Interviewer: What surface of the target does the binder cover?

Designer: The target is the bacterial chemotaxis protein CheW. Our nanobody covers a patch made mostly of strands, where hydrophobic side chains and exposed backbone lie among charged residues. Every structure and binding effect described here is a computational prediction, with no measurement behind it.

Interviewer: The target sequence is MTDSRLISFHVGDCDFAVPLSEIREIVAAVSVTPVPDGRLPLEGLMVYRGGQALPVFSLLGALGRDSESGGSLIVVSELGPAFVGFRVEGIGGVVDGVQGDRLDEYHGELKGRAGAIEGTFESGDRSMIVLSLSAVFQEVVR

The starting nanobody, numbered sequentially along its chain, is QVQLVESGGGLVQAGGSLRLSCAASGSTFSDYITGWYRQAPGKQRELVAAIFSSGFIVYADSVKGRFTLSRDNAKNTVYLQMNSLKPEDTAVYYCNVDRGTDYWGQGTQVTVSS

Predicted structure:
């Protein structure tokens, strides 16, 4: 069985859908501490898993919007040997699978180059933006 | 190595309730994504609900408000409380642990009669 399950979440005025396979954990945003030479989209560091520093990024900032992320939740991805966090405002739930070749082309203002934005689909009255968090992170570390 | 044993399935009238249990042996749930999938005849297996290590829970839209996933770490067991059951909930329900590799139980049949 190909796992194409997507988890939806909200950030600002955007609704995103991310493969469950890219989500290690969802945690409360607790004491995200800005770093001295930190720059957007890096918001700061948070303690994770018994003392590891988790870098926390603004998801919208990583996608080219000059605004801080709000919200009380962090979506944690495991990227190679490291964990990385993305702040979100809310988690919607499991979204019925949409095959990748059935996605509409994204035409909005976010800058999801290098495959970070895979496309869009309609779910009810909402347009969902399908993201790859690994590709979002690659944009951040350039 | 994880072994998963589901129980609690059965036949129930529409509108009724069932509670599924999944007990793990060999390793603990609390460090992994744990959840329930279901597969109706002729359909693909679908995710019903999952609980993350942190305790955060996600549900499929089709079961929100009717099903409740919970976890008892001391008993190494997860539960799916299924209320307001509908005939379309008829399926084999599978417990799953995702540790980078999926582990599955044998499945438990849930049949909802109209």
């Amino acid at each position: 069985m190909t796992d194409s399950r997507l988890i939806s979440f909200h950030v600002g005025d955007c609704d995103f859908a991310v493969p469950l396979s890219e989500i290690r954990e969802i945690v409360a945003a607790v004491s995200v501490t800005p770093v001295p030479d930190g720059r957007l989209p890096l918001e700061g560091l948070m303690v994770y898993r018994g003392g590891q520093a988790l870098p926390v990024f603004s998801l919208l900032g990583a996608l080219g919007r000059d605004s801080e992320s709000g919200g009380s939740l962090i979506v944690v991805s495991e990227l190679g040997p490291a964990f990385v966090g993305f702040r979100v405002e809310g988690i919607g739930g499991v979204v019925d699978g949409v095959q990748g070749d059935r996605l509409d082309e994204y035409h909005g203002e976010l800058k999801g180059r290098a495959g970070a934005i895979e496309g869009t689909f309609e779910s009810g009255d909402r347009s969902m933006i399908v993201l790859s968090l690994s590709a979002v992170f690659q944009e951040v570390v350039r | 190595q994880v072994q998963l044993v589901e129980s609690g399935g059965g036949l129930v009238q529409a509108g009724g309730s069932l509670r599924l249990s999944c007990a793990a042996s060999g390793s603990t749930f609390s460090d992994y994504i744990t959840g329930w999938y279901r597969q109706a005849p002729g359909k693909q297996r679908e995710l019903v609900a999952a609980i993350f290590s942190s305790g955060f829970i996600v549900y499929a839209d089709s079961v929100k408000g009717r099903f409740t996933l919970s976890r008892d770490n001391a008993k190494n067991t997860v539960y799916l409380q299924m209320n307001s059951l509908k005939p379309e909930d008829t399926a084999v329900y599978y417990c799953n642990v995702d540790r980078g590799t999926d582990y599955w139980g044998q499945g438990t049949q849930v049949t909802v009669s109209s």

How do they meet?

Designer: Mainly through the binder's CDR2. Its F52, F56 and V58 rest on target residues including L20, I26, L73, I91 and V94, while framework residues reach the target's R5. Each design is made from the incumbent, the best so far, and compared with it.

Interviewer: What does V58D do?

Designer: The modelled interface deteriorates sharply. V58 in CDR2 lies against the target's I7 and V94, whereas the aspartate design has no reliable pose. Burying a charge among hydrophobic groups is probably too costly.

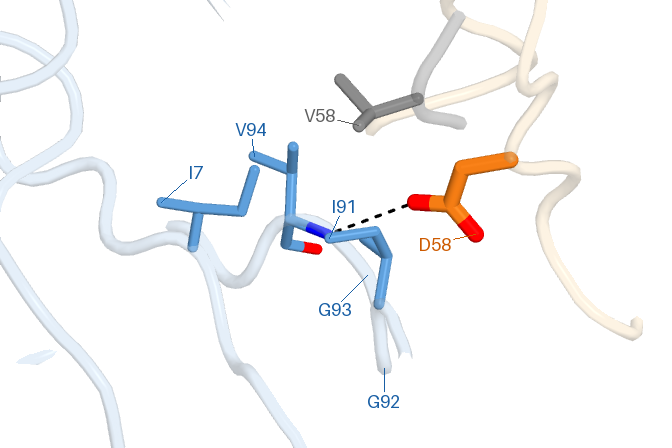
V58D beside target I7, I91 and V94, with the old side chain gray, the new one orange and target residues blue. Throughout, dashed lines are the polar contacts of just the one model drawn; the text follows the consensus of the predictions, so the two can differ.

Interviewer: And Y59F?

Designer: The predicted interaction is essentially unchanged, so the start remains the incumbent. Either residue at this CDR2 position makes a backbone-to-backbone hydrogen bond with the target's V94, which needs no side-chain hydroxyl.

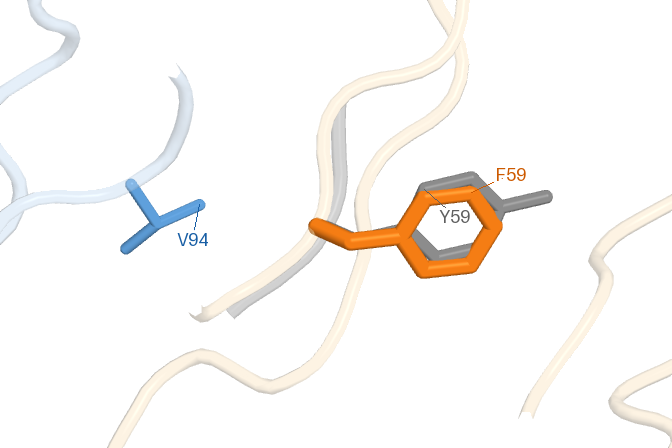
Y59F with the target's V94.

Interviewer: What about V58F?

Designer: It is a poorer predicted binder. The ring trades valine's contacts with I7 and V94 for the target's I91, G92 and G93, and the pose shifts. The binder's N96 gains a hydrogen bond to R5, but Y59 loses its backbone bond and F52 leaves L20 and I23. The ring seems too bulky for the original fit.

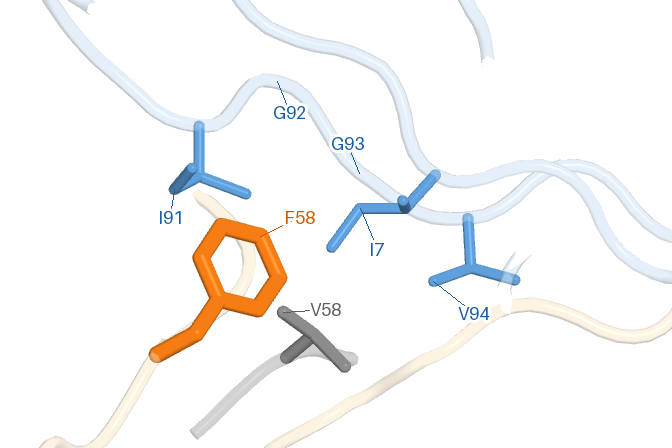
V58F near target I7 and the stretch from I91 to V94.

Interviewer: How does S54R fare?

Designer: The modelled interaction gets weaker. This CDR2 serine hydrogen-bonds with the target's E25 and the backbone of I26. Arginine forms a salt bridge with E25 and touches V27, and the binder's I33 meets L20. However, the new charge sits near the target's R49. That repulsion and the lost hydrogen bonds may outweigh the gains.

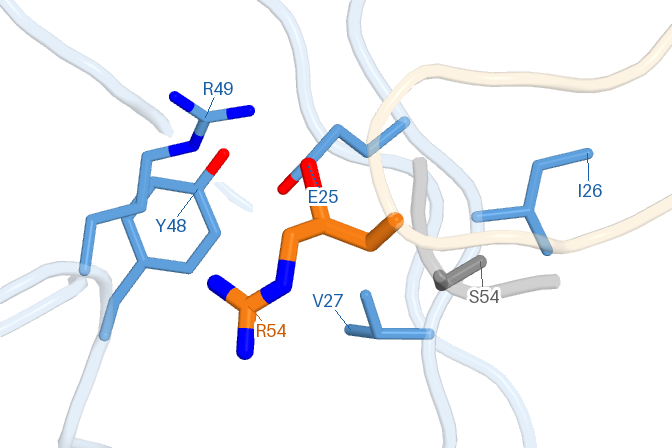
S54R with target E25, I26, V27 and R49.

Interviewer: What happens with F29L?

Designer: The modelled interface improves, and this becomes the incumbent. Neither side chain at this CDR1 position touches the target consistently, though nearby I33 gains contact with the target's L20. The loop may settle differently, but that is an inference.

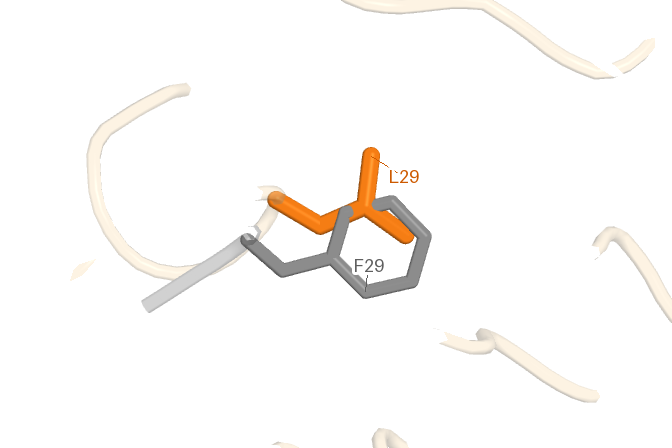
F29L, with no target residue close enough to be drawn.

Interviewer: Suppose F52Y and Y59F come together?

Designer: The pair is predicted to destabilize the complex greatly. F52 normally nestles against the target's L20, I23, E25 and I26, and Y59 bonds to V94, but now no dependable pose emerges. Y59F alone was neutral, so suspicion falls on F52Y, though this design cannot separate them.

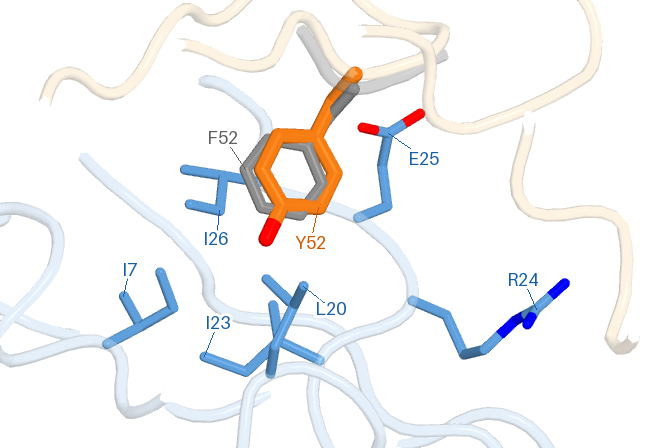
F52Y among target I7, L20 and I23 to I26.

Interviewer: What does D98Y bring?

Designer: A better predicted binder, which takes over as incumbent with L29 retained. This CDR3 position gives up a salt bridge to the target's R5 and lays a ring against S21. The binder's R99 also comes near the like-charged R24. Covering more surface apparently outweighs both costs, perhaps because the binder's D102 also pairs with R5.

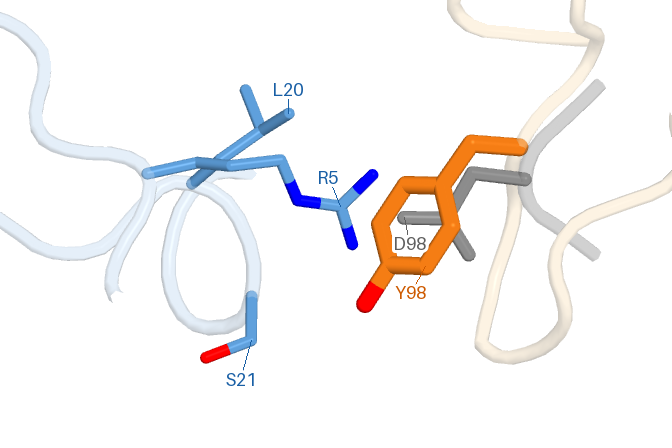
D98Y with target R5, L20 and S21.

Interviewer: How about S30F with D102Y?

Designer: The modelled interaction gets much weaker, and the model cannot place the binder with confidence. S30 in CDR1 had no lasting target contact, while D102 in CDR3 formed a salt bridge with R5. Losing that bridge is a plausible cause, but the new phenylalanine could also contribute.

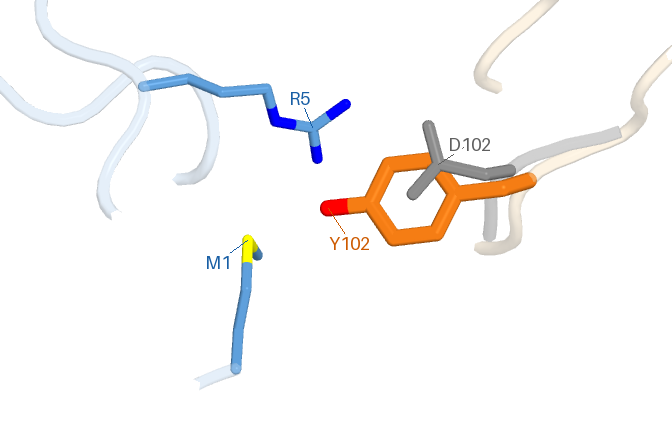
D102Y near target M1 and R5, with the variant laid onto the earlier design's pose.

Interviewer: And F52Y by itself?

Designer: The modelled interface deteriorates severely. Tyrosine still touches the target's I23, E25 and I26, but it loses L20 and meets R24. The added hydroxyl probably fits badly in this largely hydrophobic spot.

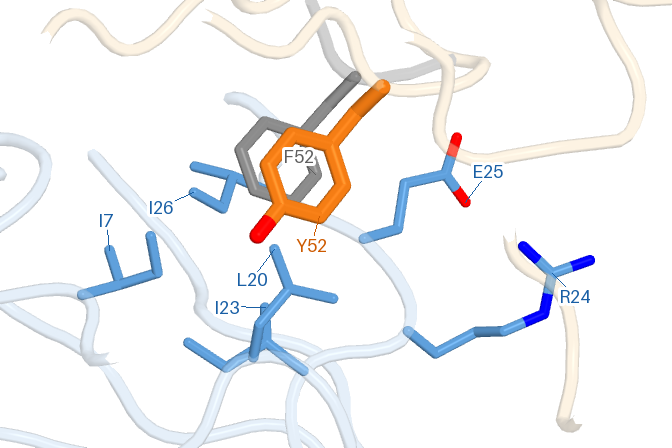
F52Y with target I7, L20, I23, R24, E25 and I26.

Interviewer: What about F52I?

Designer: That is a far poorer predicted binder, with no trustworthy pose. Isoleucine is hydrophobic, but it is shorter and branched, and presumably cannot span the target from L20 to I26 as the flat ring does.

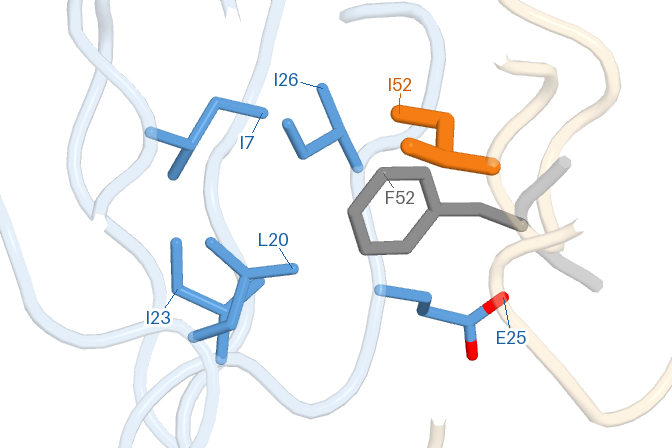
F52I among target I7, L20, I23, E25 and I26.

Interviewer: What follows from R99E?

Designer: Predicted binding stays about level, and the incumbent keeps R99. The replacement removes a CDR3 positive charge from beside the target's R24, and the binder's D31 gains a backbone hydrogen bond to R24. Yet the glutamate finds no steady partner, and the original repulsion seems to cost little.

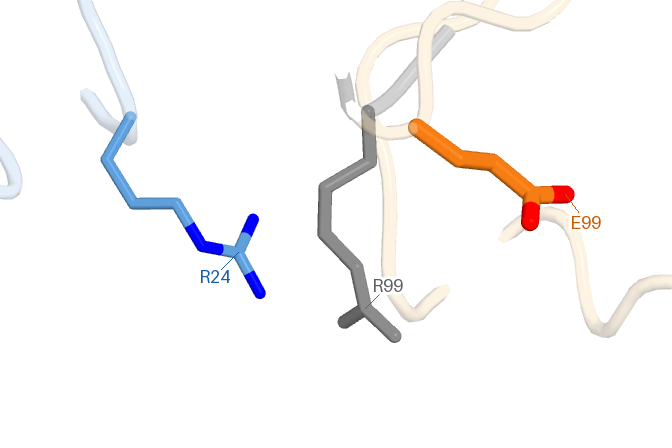
R99E with the target's R24.

Interviewer: And F52K?

Designer: It is predicted to destabilize the complex badly, leaving no credible pose. A flexible, charged chain replaces the ring that covered the target's L20, I23 and I26. Together with the tyrosine and isoleucine results, this suggests that the site demands both a particular shape and a nonpolar surface.

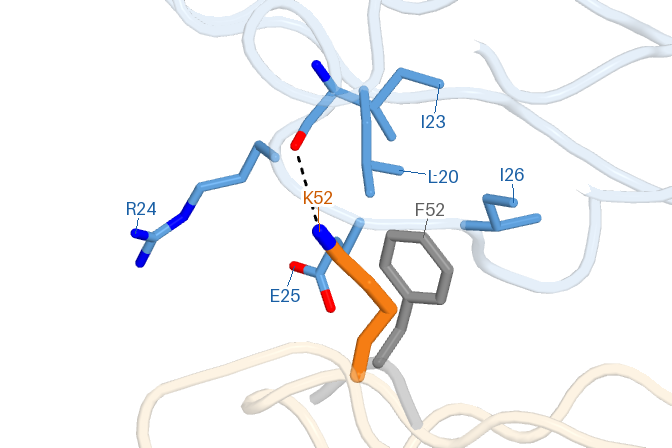
F52K beside target L20 and I23 to I26.

Interviewer: How does S54H turn out?

Designer: The modelled interaction becomes far weaker. Histidine abandons serine's hydrogen bonds to E25 and I26 and touches the target's L73 in a shifted pose. The binder's D31 gains a salt bridge to R49 and F52 reaches I7 and I91, but both F52 and I33 leave L20. The new contacts apparently cannot compensate for the displacement.

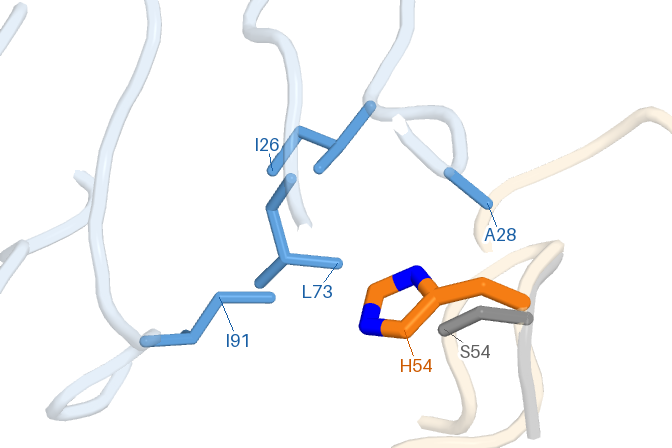
S54H with target I26, A28, L73 and I91, with the old binder laid onto the new pose.

Interviewer: What about S54L together with V58A?

Designer: The modelled interface improves, making this the incumbent. Leucine exchanges serine's hydrogen bonds for hydrophobic contact with the target's V27, and alanine rests against G93 instead of I7 and V94. F52 leaves E25. In the framework, E46 and L47 now touch the target's D96, L47 adds a backbone hydrogen bond to it, and the like-charge approach of E46 to D96 disappears. The binder may sit more snugly, but neither replacement can be credited alone.

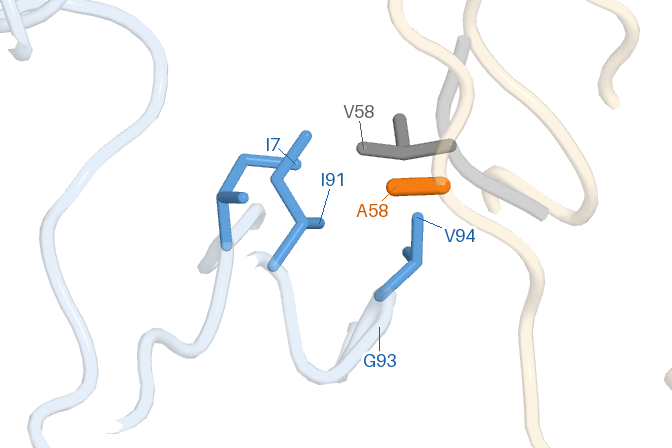
V58A with target I7, I91, G93 and V94.

Interviewer: What do I57V and D102N do?

Designer: They give a much poorer predicted binder whose pose is uncertain. I57 in CDR2 only grazed the target's I91, while D102 paired with R5. Asparagine keeps aspartate's size but lacks its charge. That again points to the salt bridge, although both replacements of D102 came with another change.

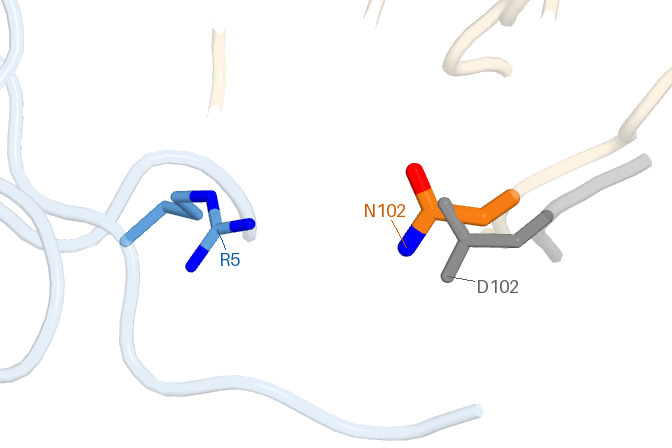
D102N with the target's R5.

Interviewer: And L54I?

Designer: The modelled interface deteriorates markedly. Isoleucine keeps leucine's contact with the target's V27 and adds I26, while the binder's E46 loses touch with D96. Those contacts hardly explain so large a decline. Branching next to the backbone may strain the CDR2 turn.

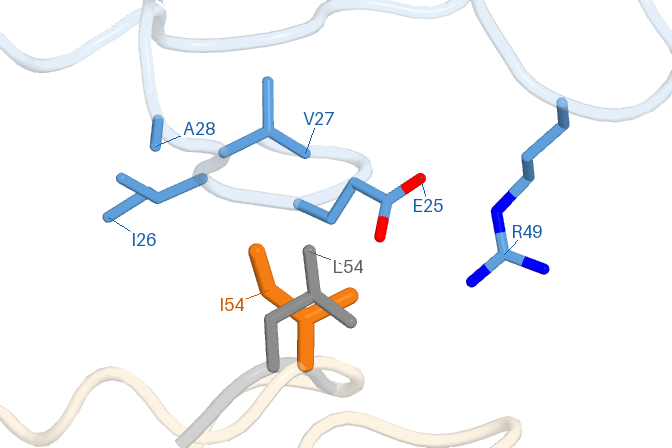
L54I near target E25 to A28 and R49.

Interviewer: What of F56Y with R99S?

Designer: The predicted interaction holds roughly steady, so the incumbent stays. Tyrosine in CDR2 covers the same target residues as phenylalanine: I26, V27, L73 and I91. Serine removes the positive charge near R24 and R49 without making a lasting contact, and the binder's Y98 loses a contact with L20. Both replacements may be tolerated, or their effects may cancel.

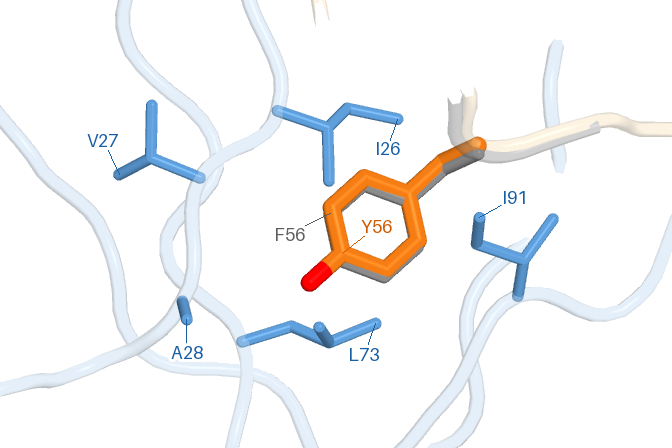
F56Y with target I26, V27, A28, L73 and I91.

Interviewer: Which design is best overall?

Designer: The one carrying F29L, S54L, V58A and D98Y. It is a far better predicted binder than the start, and its interface is modelled with confidence.

Its sequence is QVQLVESGGGLVQAGGSLRLSCAASGSTLSDYITGWYRQAPGKQRELVAAIFSLGFIAYADSVKGRFTLSRDNAKNTVYLQMNSLKPEDTAVYYCNVYRGTDYWGQGTQVTVSS

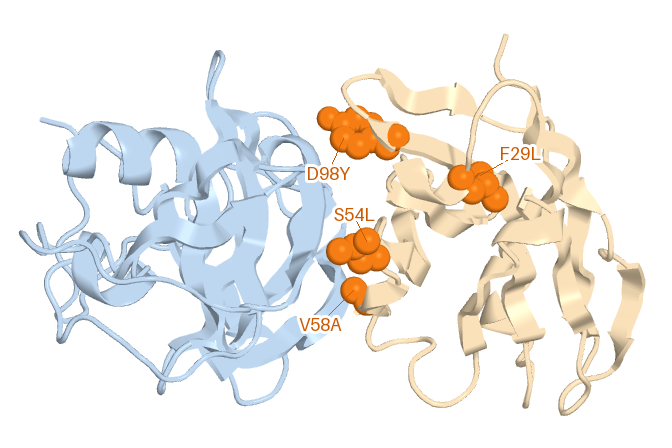
The final complex, with the target pale blue, the binder pale orange and the side chains that differ from the start as orange spheres.

Interviewer: So what does this target want from a binder?

Designer: The predictions favor a closely fitted, hydrophobic CDR2. That means phenylalanine at binder position 52 against the target's I7, L20, I23 and I26, and an aromatic ring at 56 over I26, V27, L73 and I91. Leucine at 54 against V27 is favored in combination with a small alanine at 58 against G93. Position 59 supplies a backbone bond to V94 with either tyrosine or phenylalanine.

Around that core, they favor leucine at 29, apparently indirectly, and tyrosine at 98 over the target's L20 and S21. Aspartate at 102 is probably worth keeping for its salt bridge to R5, while position 99 appears permissive. The predictions argue against tyrosine, isoleucine or lysine at 52, arginine, histidine or isoleucine at 54, and a negative charge or a bulky ring at 58.